# Side-chain swaps in a minibinder against a bacterial DUF302 domain-containing protein

Target sequence: MLLYNKLLFAFSTLLFISACHAGAPSKIAGKSSNHNGLVAIKSAHNVATTADRLESVLKSKGMTVFSRIDHAENAKKVGLDLNPTQVILFGNPKVGTRLMQCEQTIAIDLPQKALIWKDDKGTVWLSYNDPMYLADRHAITGCSKVLEKISMALGNFAKKATSAK

Starting binder sequence: GLSVSDLSEEQMDELEDYIVDYFIENLDEFERRAAARGPGATDEDEEEDFMEELEEGTDSFLRRLEQ

Here is the predicted structure of the unmutated complex.
């Protein structure tokens, strides 16, 4: 059994790096800048469809969907314009509890959230908090296994919700 | 047999989805293994566990693909 195959697999599970290799060299591209702690993935669908797809993926993976918040609809109710903007709150109680056992203060950032939004250029994005950013915010040392698994899962859910397939 | 380097781009996508399912389906078992180690796991212990669990899921996928 070659360690090389495991290392190759580990590199392959960094989907964002592979996607960046597809002809986007302008930003030393493989490194999504998370200076604000957000991972952002372009969607092939409009905001409503992306949100519906994400909810379906979450439910199929056994996640609880706690809430959907339509910020643009709320803005409309008070006479203000906002591009389509939705937030989905979701989680798995076992995973959430594991994070809070590592550092209880992370509870302020739970349940996990996805932001689906249309920018001023008409591009639709799915964004979520980078779990490593949250770990840094709460000074979590240790628990890297649960954090890595959450990172892989969020990337997988986001890819499924945003892909043209 | 098959190795990860033999997989097509589509098969790599399928593997990634399979691994996420594998982690979710085996969450309780992996937690029991961690508990058996005892309190005080280091970051290195956590990373070793992650890589071992990843290998198990990968081997499971490759065996399934070969049948």
């Amino acid at each position: 059994m070659l360690l090389y195959n495991k290392l190759l697999f580990a590199f392959s599970t960094l989907l964002f790096i592979s996607a960046c290799h597809a002809g986007a060299p302008s930003k030393i591209a493989g490194k999504s800048s998370n200076h604000n702690g957000l991972v952002a993935i372009k969607s092939a669908h409009n905001v409503a469809t992306t949100a519906d797809r994400l909810e379906s993926v979450l439910k199929s993976k056994g996640m609880t969907v706690f809430s959907r918040i339509d910020h643009a609809e709320n803005a409309k109710k008070v006479g203000l314009d906002l591009n389509p903007t939705q937030v989905i709150l979701f989680g798995n109680p076992k995973v959430g509890t594991r994070l809070m056992q590592c550092e209880q203060t992370i509870a302020i950032d739970l349940p996990q959230k996805a932001l689906i939004w249309k920018d001023d250029k008409g591009t639709v994005w799915l964004s979520y908090n980078d779990p490593m950013y949250l770990a840094d915010r709460h000074a979590i040392t240790g628990c890297s296994k649960v954090l890595e698994k959450i990172s892989m899962a969020l990337g997988n859910f986001a890819k499924k919700a945003t892909s043209a397939k | 047999g098959l190795s990860v380097s033999d997989l097509s781009e589509e098969q790599m996508d399928e593997l990634e989805d399979y691994i996420v399912d594998y982690f979710i389906e085996n969450l309780d078992e992996f937690e029991r293994r961690a508990a058996a180690r005892g309190p005080g796991a280091t970051d290195e212990d956590e990373e070793e566990d992650f890589m071992e669990e990843l290998e198990e899921g990968t081997d499971s996928f490759l065996r399934r693909l070969e049948q």

The site on this DUF302 protein is largely helical and rich in positive charge. Helix 1 of the 67-residue binder sets acidic side chains against target K61, K94, R98, K159 and K160, and nonpolar ones against M63, K149, M152 and A153. Helix 2 meets the target's G142–C143 loop and the helix from K145 to M152. The binder also touches target K6 and F9, near the N-terminus.

All structures and binding outcomes here are computed predictions, and none comes from an experiment. Each design applies one or more swaps to the template, the best binder up to that point.

## L15A

Compared with the template, L15A is predicted to preserve affinity. Binder L15, in helix 1, rests against target F9, whereas alanine makes no stable contact. That packing appears dispensable, and the template is unchanged.

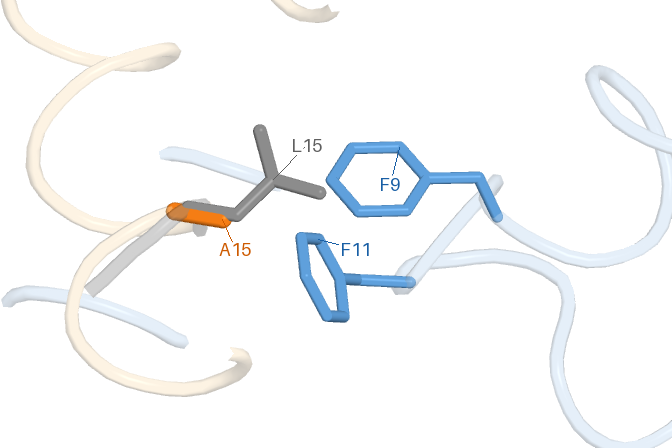
L15A near target F9 and F11, with the old side chain in gray, the new one in orange and target residues in blue. The close-ups each come from a single predicted structure, whose polar contacts are dashed; some don't hold up in repeat predictions, and the text doesn't count them.

## D21R

The D21R variant may well bind far less tightly than the template. In helix 1, the aspartate forms a salt bridge with target K61. Arginine instead hydrogen-bonds to the backbone of target S60, and the binder shifts. A long cation is probably unwelcome beside the lysine, and the swap is dropped.

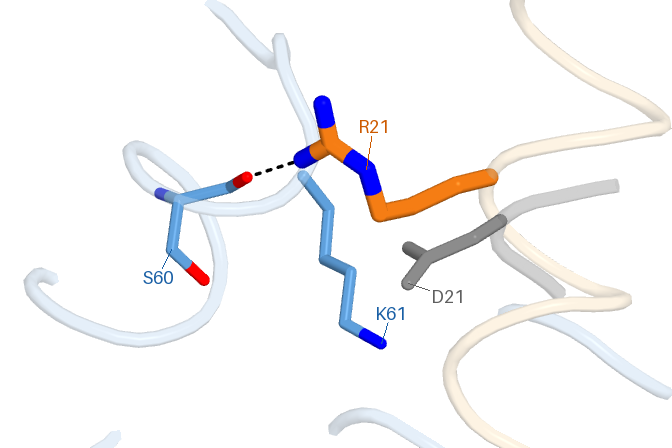
D21R beside target S60 and K61.

## S5D + F23W + F30L

For S5D + F23W + F30L, the predicted outcome is a large loss of affinity. Binder loop residue D5 gains a salt bridge to target K6. In helix 1, W23 retains phenylalanine's packing against target K149 and M152, while position 30 only grazes the target before and after. The binder moves, but no single swap can be blamed, and none is kept.

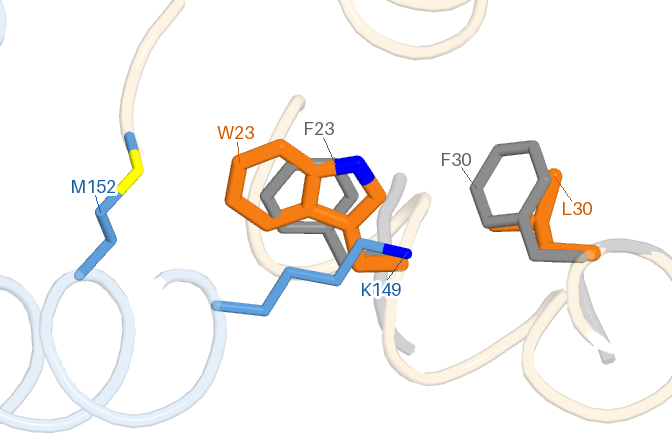
F23W and F30L with target K149 and M152.

## F23Y

F23Y is predicted to reduce affinity sharply relative to the template. Tyrosine lies against target K149 and M152 just as phenylalanine does, yet the pose changes and binder E46 loses its hold on target C143 and K145. The added hydroxyl may fit poorly against the nonpolar parts of these side chains. F23 stays.

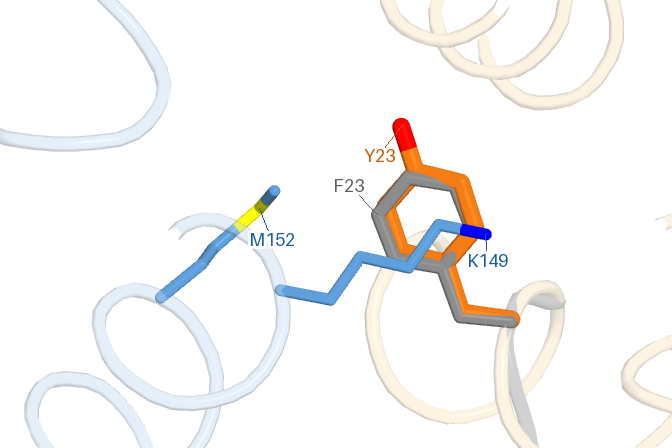
F23Y against target K149 and M152.

## L15V + F23W + E31D

This helix 1 variant may well bind much more weakly than the template. Binder V15 leaves target F9, and W23 now reaches target V95, K149, I150 and A153 in an altered pose. Shortening binder E31 to aspartate removes its salt bridge to target R98. Extra bulk at 23 and lost reach at 31 are both plausible causes. The set is discarded.

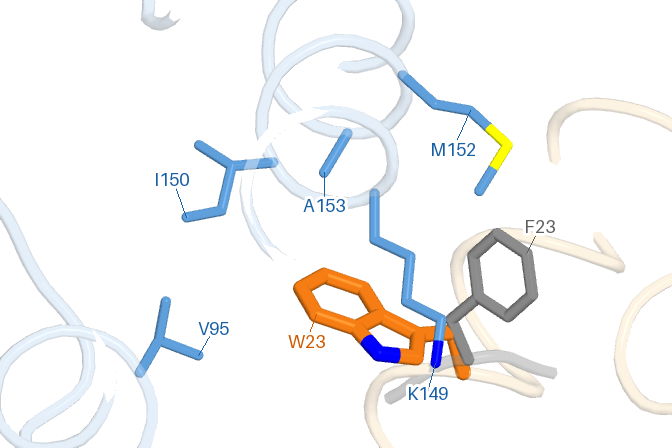
F23W among target V95, K149, I150, M152 and A153.

## S5D + D43E + E46Q

Here the predicted outcome is a loss of affinity. Binder D5 again pairs with target K6. In helix 2, position 43 trades a hydrogen bond with the target G142 backbone for one with S144. Binder Q46 only skims the region where glutamate packed on target C143 and bonded to the K145 backbone. The pose shifts, the swaps' effects cannot be separated, and the template stands.

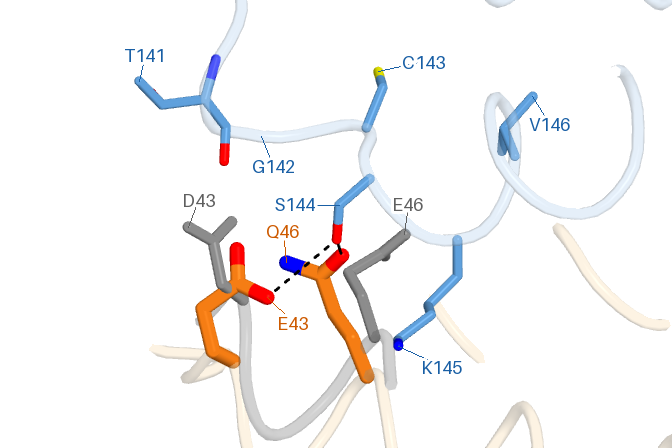
D43E and E46Q along target residues T141 to V146.

## G57A

Against the template, G57A is predicted to leave affinity about the same. Neither residue at this helix 2 position makes a lasting target contact. Alanine generally favors helices more than glycine does, but no benefit shows here, although the binder repositions. G57 is retained.

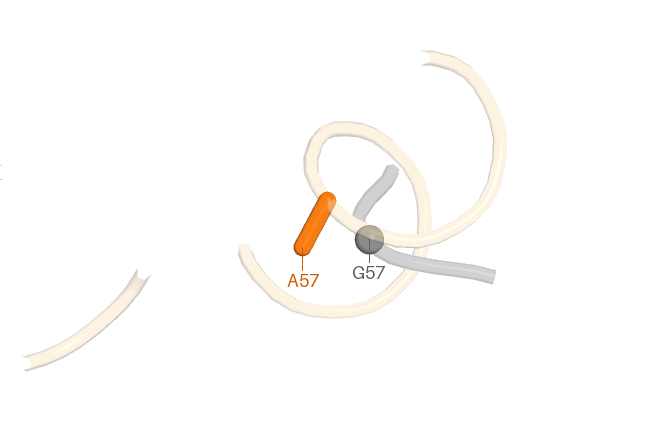
G57A, with no target residue near enough to be drawn.

## E47D + E53Q + L54F

This helix 2 variant may well bind far less tightly than the template. Binder E47 sits near the like-charged target E148, whereas D47 pairs with K145. Binder Q53 replaces glutamate's salt bridges to target K145 and K149 with a hydrogen bond to K149. Position 54 moves from target F9 to Y4 as the pose shifts. The charge lost at 53 is a suspect, though it is not isolated. These swaps are set aside.

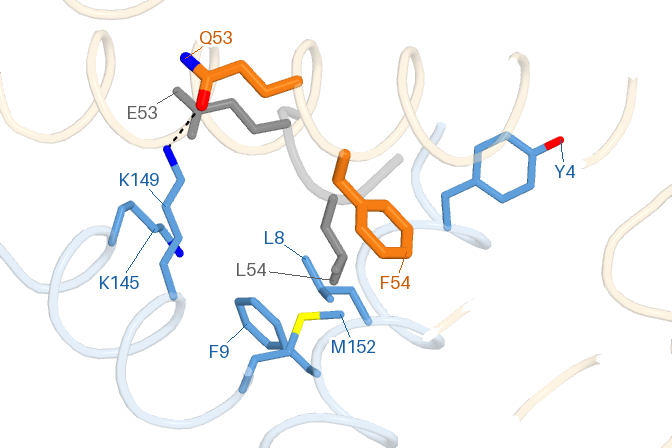
E53Q and L54F with target Y4, F9, K145, K149 and M152.

## E53Y

For E53Y, the predicted outcome is a large loss of affinity. The template's glutamate engages target K145 and K149, and with tyrosine the binder cannot be placed reliably, so new contacts are unknown. A neutral ring is probably a poor substitute for a carboxylate between these lysines. E53 stays.

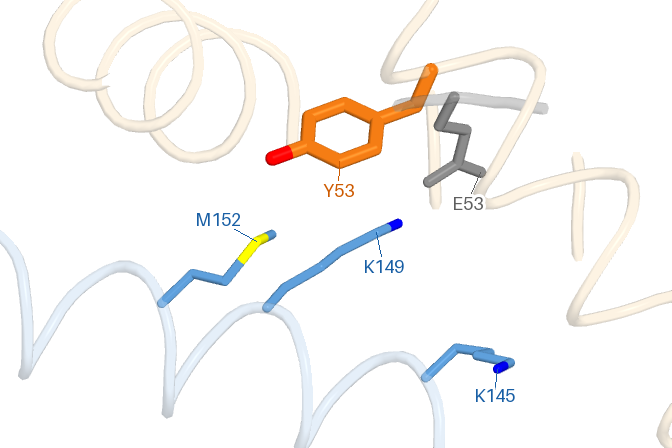
E53Y near target K145, K149 and M152.

## L27D

Compared with the template, L27D is predicted to enhance affinity. The helix 1 leucine merely leans on target K94, whereas aspartate forms salt bridges with K94 and R98. The binder resettles, and its E46 gains a hydrogen bond to the target C143 backbone. Matching the charge of this basic patch likely explains the gain. L27D becomes the template.

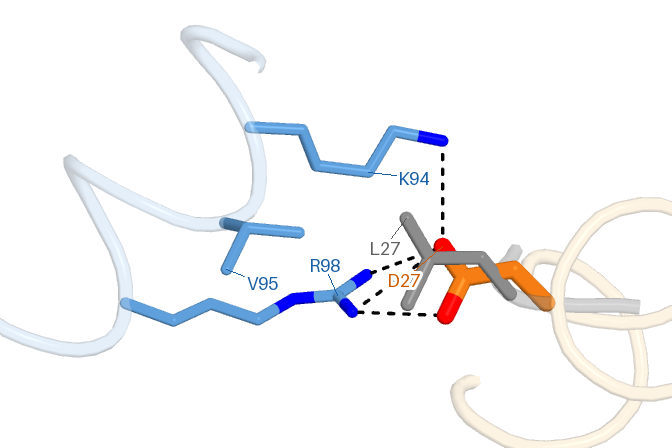
L27D beside target K94, V95 and R98.

## L54K

Taken alone, L54K may well bind as tightly as the new template. Binder L54 now packs against target L7, while lysine lays its long side chain against target M152. Exchanging one packing contact for another seems to cost little, and the template is unchanged.

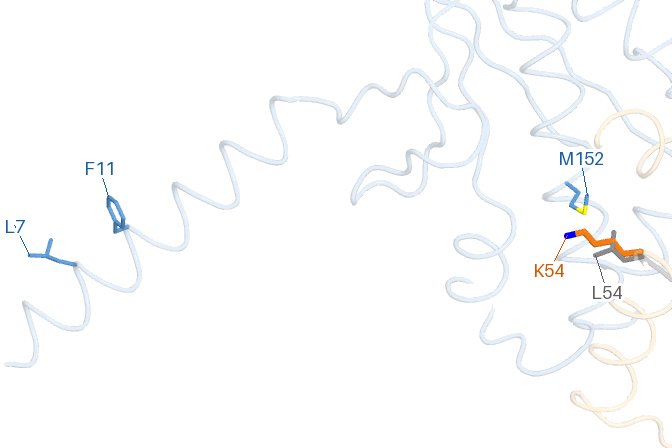
L54K with target L7, F11 and M152.

## S5D

For S5D alone, the predicted outcome is essentially no change in affinity. Serine has no persistent partner, and aspartate adds a salt bridge to target K6 without evident benefit. This suggests that the earlier losses involving S5D arose from its companion swaps, although that template differed. S5 is retained.

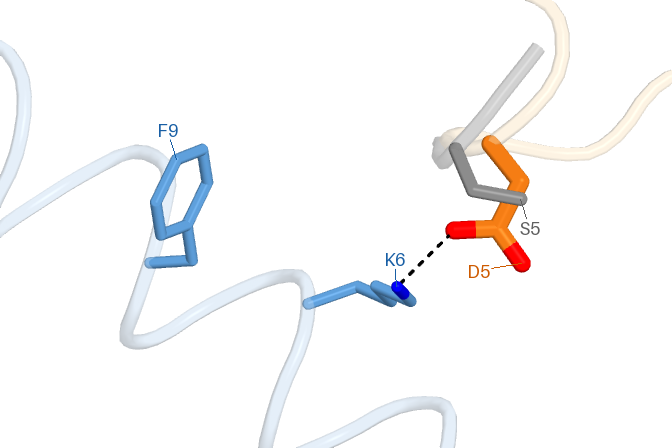
S5D near target K6 and F9.

## E10D

E10D is predicted to preserve the template's affinity. The helix 1 glutamate makes no regular target contact, while aspartate pairs with K165, the target's last residue, in a shifted pose. An ion pair at a chain end may be too mobile to add much. The swap is not adopted.

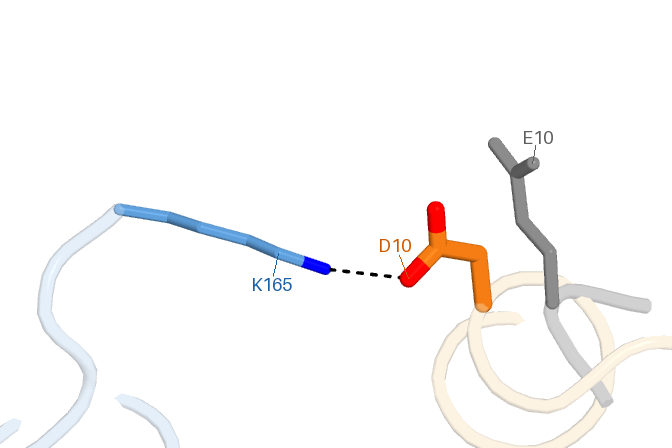
E10D beside target K165.

## V20M + F50Y + M51F

This variant may well bind much less tightly than the template. In helix 1, M20 keeps valine's packing on target A153 and N156 and adds M152. In helix 2, Y50 keeps phenylalanine's contacts with target K145, E148 and K149 but loses M152, and position 51 has no stable partner either way. These modest differences do not explain so large a drop. The template stands.

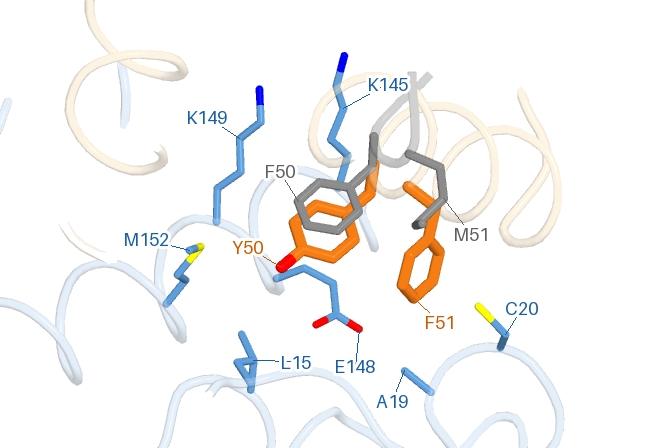
F50Y and M51F, with target residues including K145, E148, K149 and M152.

## D17A + M51F + L54R

Here the predicted outcome is a large loss of affinity. The model finds no dependable placement for this binder. In the template, D17 of helix 1 forms salt bridges with target K61 and K160 and a hydrogen bond with N156, none of which alanine's side chain can supply. That is a plausible cause, but M51F also appeared in the previous design, and arginine at 54 is untested alone. None is carried forward.

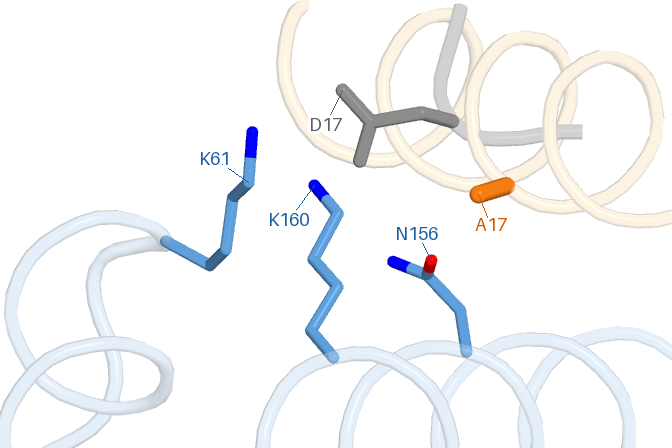
D17A facing target K61, N156 and K160.

## D21S + E47L + L54K

Compared with the template, D21S + E47L + L54K is predicted to enhance affinity. Binder S21 holds target K61 by a hydrogen bond in place of a salt bridge. Binder L47 packs against target S144 and removes the negative charge near E148, while K54 leaves target L7 and just brushes M152. The pose adjusts, with binder D43 gaining contacts to target G142 and C143.

L54K alone made little predicted difference, which points toward the other swaps or the combination. Relief of repulsion at 47 is a reasonable but unproven explanation. The result also suggests that the trouble with D21R was arginine's size or charge more than the missing acid. All three swaps enter the template.

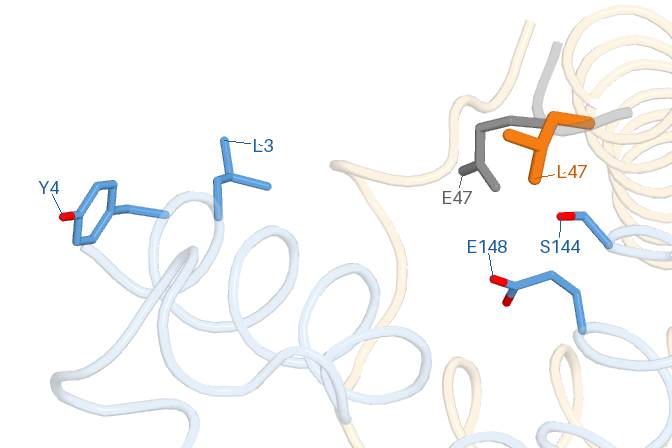
E47L with target L3, Y4, S144 and E148.

## E46G

The E46G variant may well bind as tightly as this template. Glutamate hydrogen-bonds to the backbone of target C143, S144 and K145, whereas glycine scarcely reaches K145. The contacts do not explain this tolerance, which cautions against attributing earlier losses to E46. The template is unchanged.

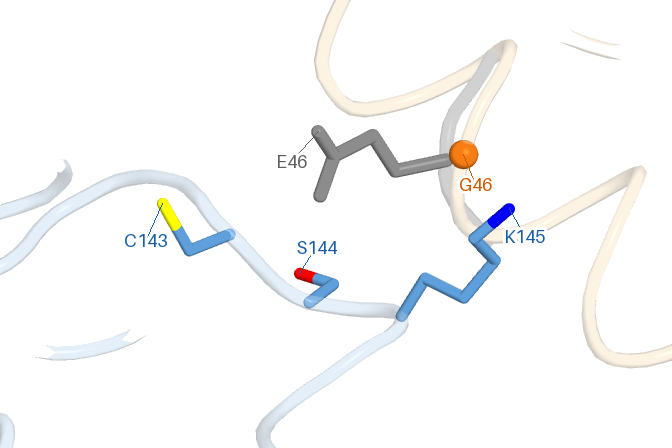
E46G next to target C143, S144 and K145.

## I19R + E31Q + E53K

For I19R + E31Q + E53K, the predicted outcome is a large loss of affinity. Binder R19 gives up most of isoleucine's packing on target M152. Binder Q31 hydrogen-bonds to target R98 but loses the salt bridge that E31 now makes with K145, and K53 loses those to target K145 and K149. Each swap makes the binder more positive against a basic surface, which probably hurts, though their shares are unknown. The set is dropped.

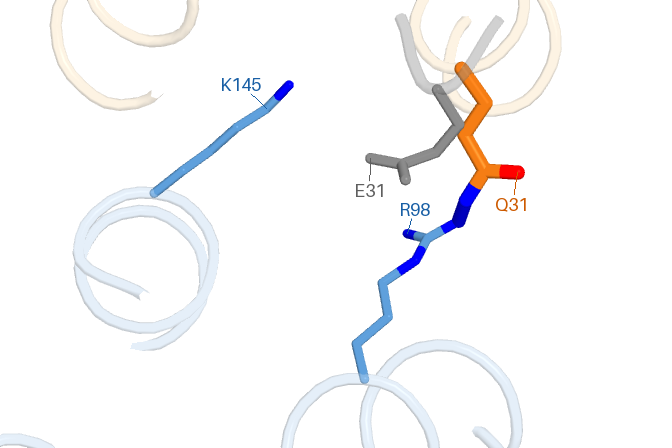
E31Q with target R98 and K145.

## The best design

The best design carries D21S + L27D + E47L + L54K. It is predicted to bind far better than the starting binder, with a confidently modelled interface.

Final binder sequence: GLSVSDLSEEQMDELEDYIVSYFIENDDEFERRAAARGPGATDEDELEDFMEEKEEGTDSFLRRLEQ

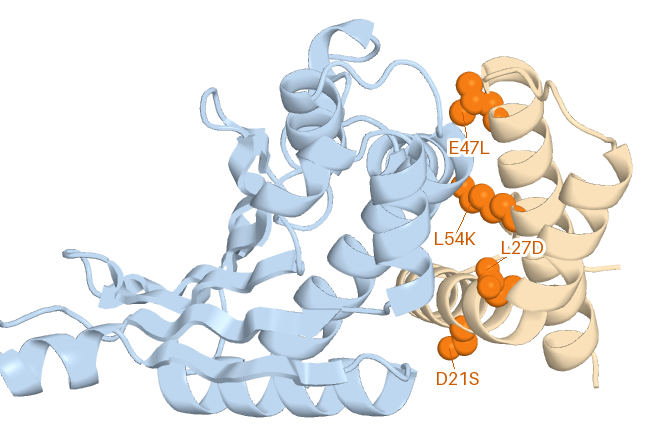
The final complex, with the target in pale blue, the binder in pale orange and side chains that differ from the start as orange spheres.

## What the predictions favor against this target

The predictions favor acidic side chains facing the target's lysines and arginine. The clearest cases are binder D27, against target K94 and R98, and binder E53, against target K145 and K149, where every design with a replacement fares much worse. Binder D17 and E31 also look worth keeping, though they are changed only in combinations. Binder D13, E16 and D28 supply further salt bridges but are untested.

Nonpolar binder residues I19, V20, F23 and F50 cover the target helix around K149, M152 and A153. Phenylalanine is favored at 23, since all designs with tyrosine or tryptophan there lose predicted affinity. Near the acidic target E148, the best design has leucine at binder position 47 to pack on S144, with D43 bonding to the adjacent backbone. Binder position 21 accepts a small polar residue beside target K61.

The changes to avoid are arginine at 21, larger rings at 23, loss of the acid at 53 and, more tentatively, added positive charge facing the basic patches. Ion pairs to target K6 or K165 and packing on F9 bring little predicted benefit, and even the well-connected binder E46 can give way to glycine. A contact seen in a model does not necessarily add to predicted affinity.